Substitutions in a minibinder against a Bacillota flavodoxin

A loop tryptophan, with a tyrosine next to it, marked the middle of the site on this flavodoxin from Bacillota. The binder was a helical protein of 75 residues. All structures and shifts in binding came from computation, and none was checked by experiment.

Target sequence: MHGKMLIAYFSASPSRRTEQVAHRIADVIGADLYEIVPAVPYTQDDLNWNDEKSRTSTEMRDPNSRPALGGAPIDLAPYNVIFVGFPIWWYVAPHIINTFLESHDLTGKIIVPFVTSGGSSMGQTTVHLRPSAEGALMKEGRRFEMGETPMAINSWIAALGI

Starting binder: EEEEEEEELSEEELKYMYALRFEIALFIRDKLKSAENEEDRAKILAEAKEKFPEISDRIAEEIFDFMVHMYEENQ

Initially, the binder's first helix lay against target W90, M60 and H128, and its third against target Y91, W49 and the G118–G119 loop. Each candidate was built on, and compared with, the best so far, called the working design.

1. E62K+N74D changed a glutamate hydrogen-bonded to target Y91 and an asparagine resting on target W49. With these substitutions, predicted affinity fell. Both new residues still touched their partners, but K62 lacked the hydrogen bond, and binder I59 left Y91. That tyrosine may prefer an acidic neighbor, though N74D could have contributed.

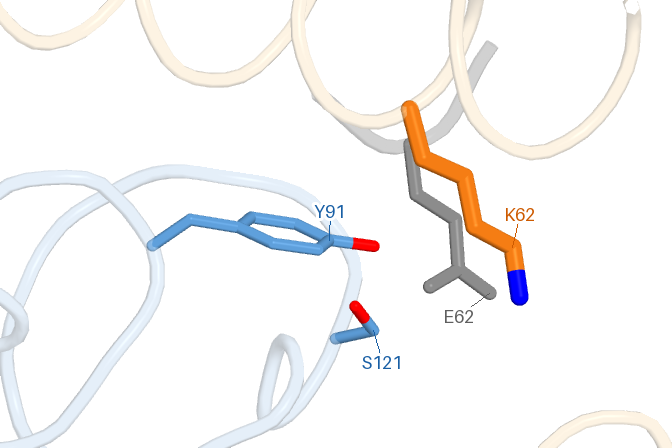
E62K near target Y91 and S121, with the old side chain gray, the new one orange and target residues blue. Only one of the repeated predictions is pictured each time, with dashes for its possible hydrogen bonds; the text goes by what most predictions agree on, which may be fewer bonds.

2. A25Q+R29K replaced an alanine against target W90 and an arginine bonded to the backbone of target W49 and N50. For this variant, predicted binding strength grew, and it became the working design. Q25 hydrogen-bonded to the W90 backbone, while K29 kept the N50 bond and also reached W90. Fuller engagement of that tryptophan probably helped, but neither substitution was tested alone.

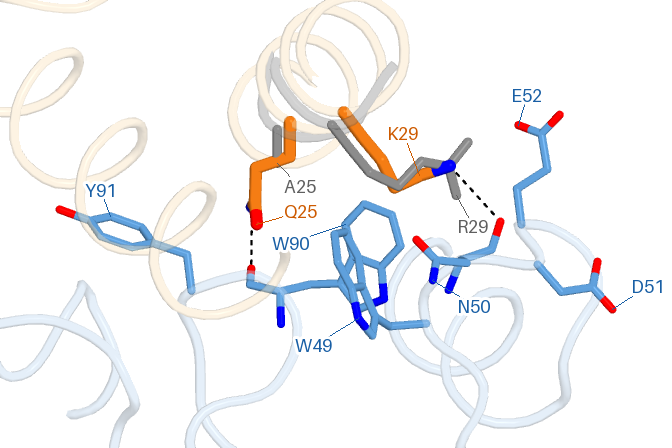
R29K and A25Q with target W49, N50, E52 and W90.

3. F66Y added a hydroxyl to a ring nestled against target I88, W90 and Y91. With it, the target was expected to be held more tightly, and the substitution was kept. Y66 preserved the packing and bonded to the backbone of I88 and W90. The hydroxyl apparently satisfied exposed backbone groups, outweighing the backbone bonds that binder R21 lost.

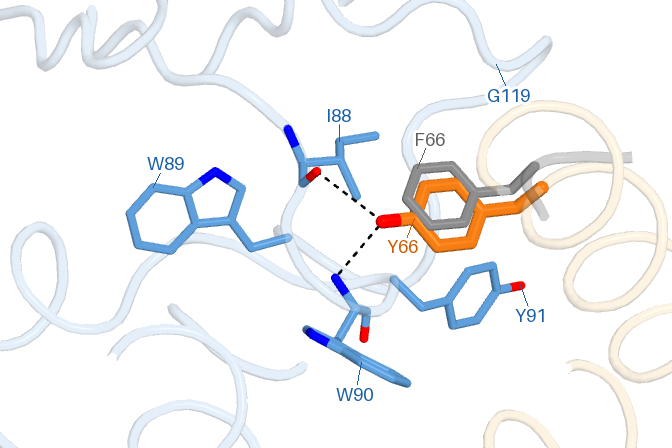
F66Y beside target I88, W90 and Y91.

4. E23Q+Q25W altered the salt-bridge partner of target R61 and the glutamine bonded to target W90. The pair strongly disfavored modelled binding. The binder shifted, Q23 made no lasting contact, and W25 touched W90 without the hydrogen bond. Binder L26 also came away from W90, suggesting that the bulky indole fitted poorly.

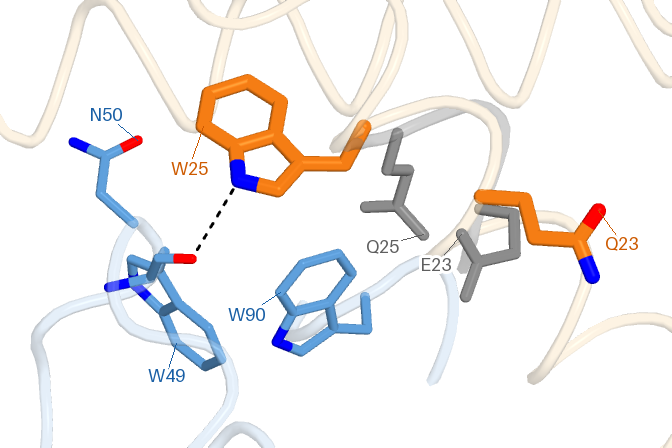
Q25W and E23Q with target W49, N50 and W90, the old binder overlaid on the new pose.

5. H69E replaced a histidine lying on target G119. Computed affinity held steady, and the working design stayed. E69 bonded to the target backbone from G118 to S120, and to the S120 side chain. The cost of stripping water from a carboxylate may have cancelled those gains.

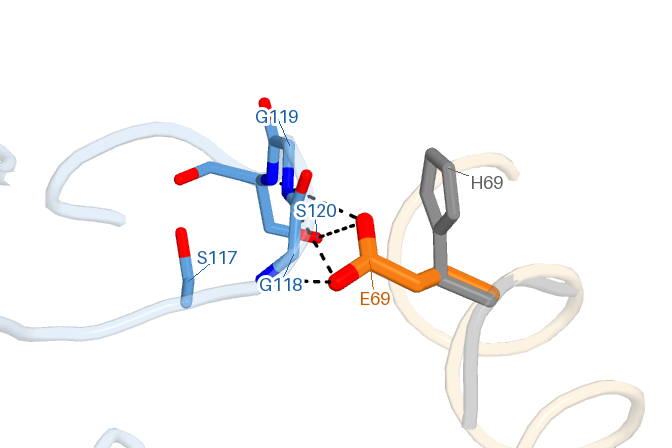
H69E at the target loop from S117 to S120.

6. R21K+K29V+I63Y changed residues touching target Q124, the W49–N50 pair and Y91, respectively. Predicted binding strength shrank sharply. No reliable bound arrangement emerged, so the contacts offered no explanation. Valine could not have reproduced the backbone bonds of K29, but any of the three might have been responsible.

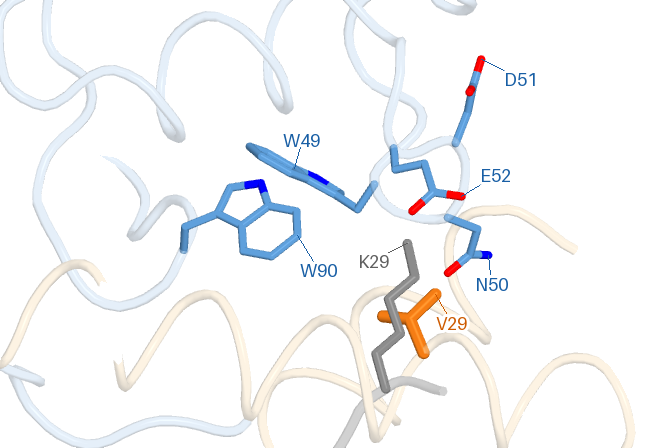
K29V with target W49, N50, E52 and W90.

7. Y66R+M67W+E73V replaced the tyrosine against target I88, W90 and Y91, a methionine on target W49, and a glutamate grazing target G118. The target was predicted to be held more weakly. R66 bonded to I88 and target S117 but left W90 and Y91. W67 touched both target tryptophans, and V73 had no steady partner. Losing the tyrosine's packing was a plausible cause.

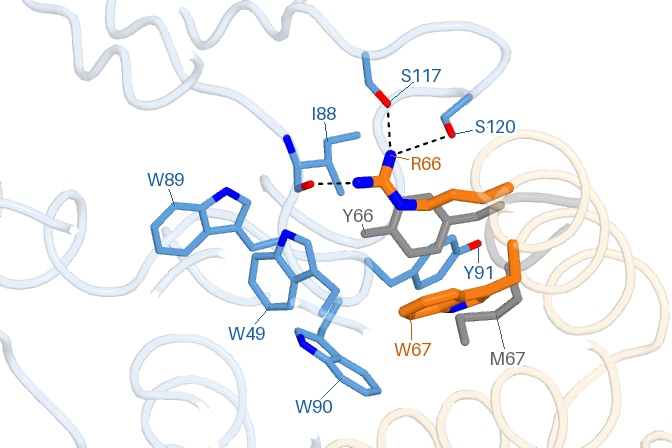
Y66R and M67W among target W49, I88, W90, Y91 and S117.

8. E11K+R21E+E62D involved a glutamate with no steady partner, an arginine bonded to target Q124, and the glutamate on target Y91. Together they favored predicted binding and were carried forward. K11 formed a salt bridge with target E134, E21 bonded to target H128, and the shorter D62 bonded to both Y91 and target S121. Better polar pairing seemed likely, though the credit could not be divided.

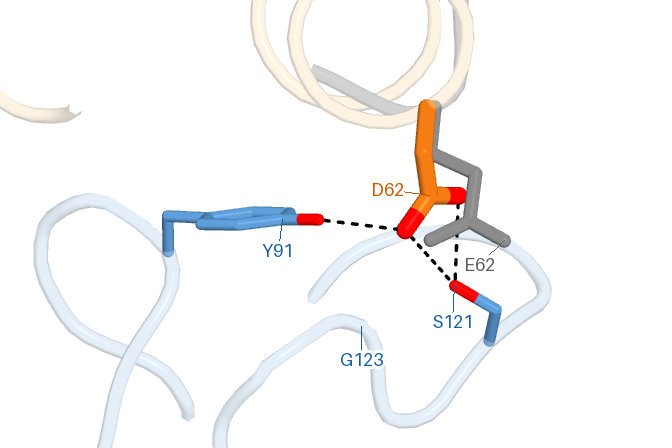
E62D with target Y91, S121 and G123.

9. K11N+L26V+Y66M changed the lysine paired with target E134, a leucine on target E52 and W90, and the tyrosine bonded to the target W90–Y91 backbone. Modelled affinity dropped. V26 kept its contacts, but N11 lost the salt bridge, and M66 lost the backbone bonds and its contact with W90. Either loss could have mattered.

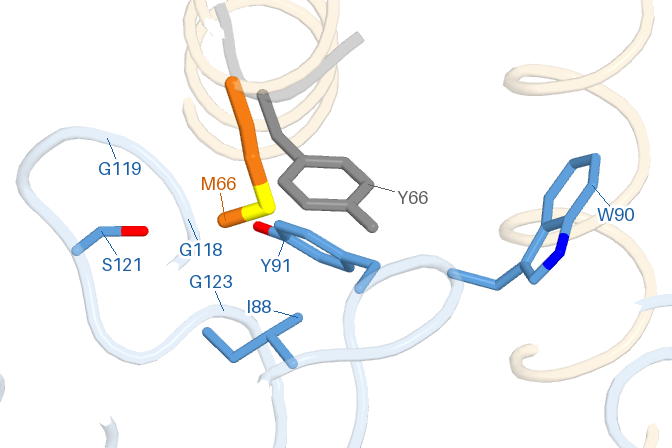
Y66M among target I88, W90, Y91 and G118.

10. K11R+Q25I exchanged the partner of target E134 and the glutamine bonded to target W90. For this variant, computed binding strength declined. R11 maintained the salt bridge, whereas I25 lay against W90 and target Y91 without a hydrogen bond. As in candidate 4, hydrophobic contact seemed a poor replacement for the amide.

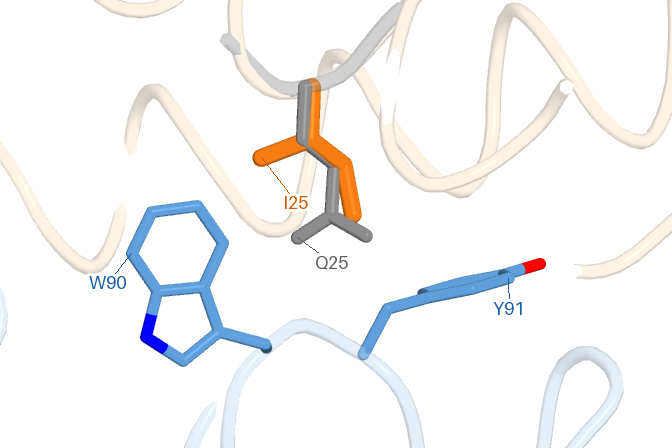
Q25I against target W90 and Y91.

11. E21K+Y66R replaced the glutamate bonded to target H128 and the tyrosine on target I88, W90 and Y91. A looser hold on the target was predicted. K21 bonded to H128 and target Q124, while R66 traded W90 for the backbone of target G118 and S121. Each replacement of Y66 had now lost W90, which suggested a cause, although other substitutions always accompanied it.

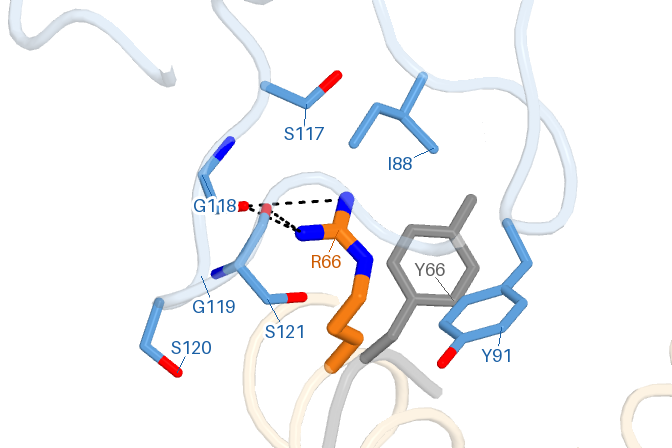
Y66R with target I88, Y91, G118 and S121.

12. E4A+Y18R+N74H changed a glutamate off the interface, a tyrosine contacting target M60, P63, V92, H95 and H128, and the asparagine on target W49. Their predicted influence on binding was neutral, and they were not kept. A4 stayed free, and H74 preserved the old contacts. R18 retained V92 and H128 and bonded to the target W90 backbone, perhaps offsetting the contacts it gave up.

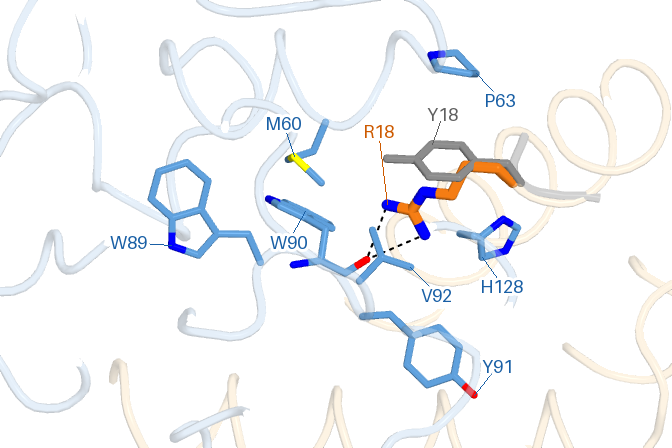
Y18R among target M60, P63, W90, V92 and H128.

13. L14M replaced a leucine resting on target P131. Predicted affinity hardly moved, leaving the working design unchanged. M14 settled on target V127 instead, apparently an even exchange of hydrophobic contacts.

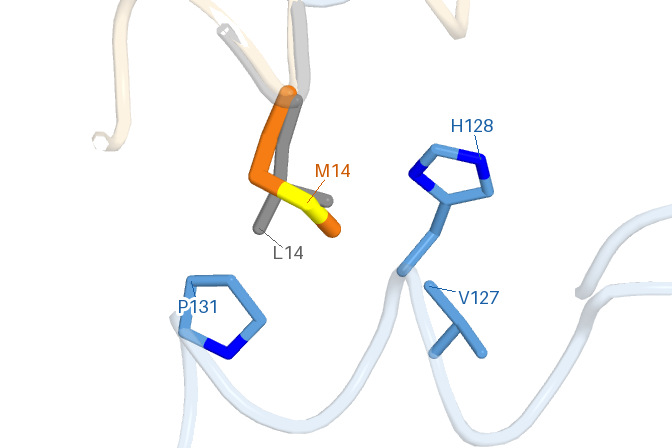
L14M near target V127, H128 and P131.

14. K43A+H69D+N74H altered a lysine without target contacts and the histidine and asparagine on target G119 and W49. Modelled binding strength persisted, and none was adopted. A43 remained uninvolved, D69 only brushed G119 and target S120, and H74 stayed on W49. Positions 69 and 74 again looked tolerant of these polar exchanges.

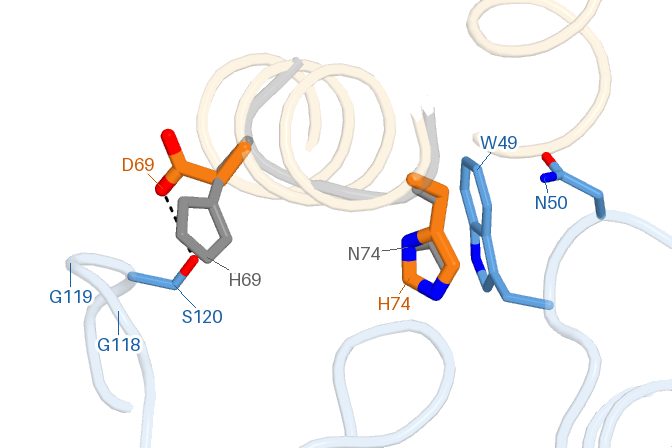
N74H and H69D with target W49, N50, G119 and S120.

15. L14I+E23Q+M70V changed residues contacting target P131, R61 and W49, respectively. The target was expected to be held about as tightly, so the working design stood. I14 and V70 kept their partners, while Q23 lost the salt bridge. That bridge therefore seemed dispensable, pointing to Q25W as the likelier problem in candidate 4.

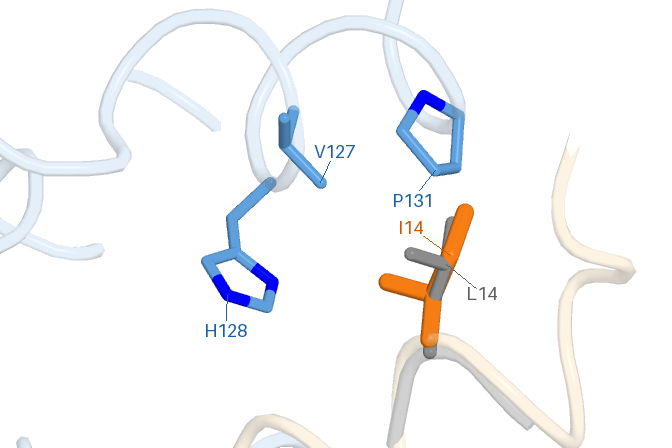
L14I beside target V127, H128 and P131.

16. S34G+Y71H replaced a serine away from the target and a tyrosine skimming target W49. The pair had little effect on computed binding and was set aside. G34 made no lasting contact and H71 likewise skimmed W49, so both positions appeared peripheral.

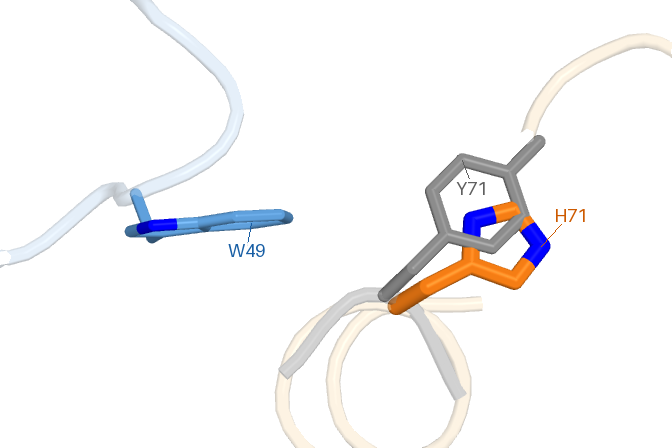
Y71H near target W49.

17. Y18I+M67R+Y71D changed the tyrosine spanning target M60 to H128 and the methionine and tyrosine beside target W49. Predicted affinity fell steeply, and the candidate was dropped. I18 kept only target P63 and H128, with no hydrogen bonds, and both R67 and D71 left W49. Unlike arginine at position 18, isoleucine supplied no compensating bond, and uncovering W49 may have added to the loss.

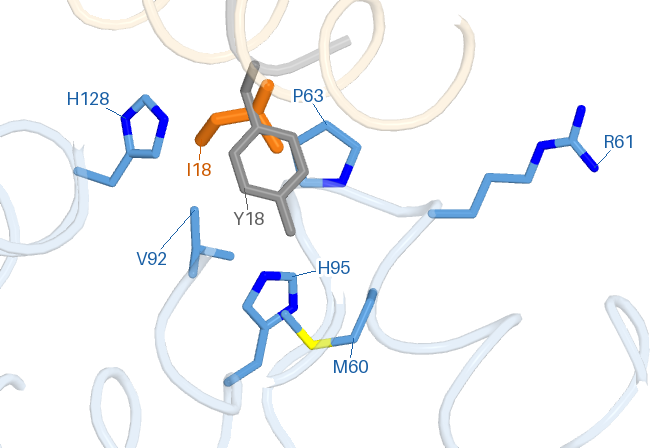
Y18I among target M60, P63, V92, H95 and H128.

The best design overall was candidate 8, carrying E11K+R21E+A25Q+R29K+E62D+F66Y. It was predicted to bind far better than the starting binder, with a confidently modelled interface.

Final binder: EEEEEEEELSKEELKYMYALEFEIQLFIKDKLKSAENEEDRAKILAEAKEKFPEISDRIAEDIFDYMVHMYEENQ

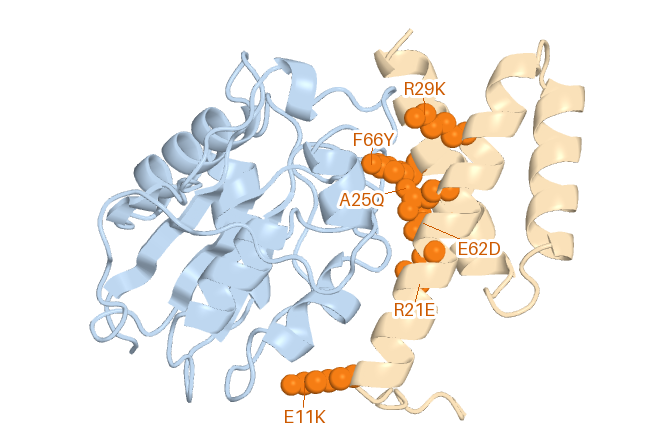
The final complex, with the target pale blue, the binder pale orange and side chains that differ from the start as orange spheres.

Against this target, the predictions favored side chains that both packed on the W90–Y91 loop and hydrogen-bonded to it: tyrosine at binder position 66, the only gain isolated by a single substitution, glutamine at 25 and an acid at 62. Binder F22, L26 and I63 supplied the surrounding hydrophobic contacts. Target W49 was covered by binder K29, M67 and M70, and the patch around target H128 by binder Y18, where arginine was also tolerated. Binder K11 and E21, facing target E134 and H128, were favored as part of a group. Binder positions 14, 23, 69 and 70 allowed some latitude.

The predictions disfavored designs that replaced binder Y66 or M67, put hydrophobic residues at 18, 25 or 29, or placed lysine at 21 or 62, though each of these came with other substitutions. Extra hydrogen bonds from position 69 to the target's glycine loop brought no predicted gain.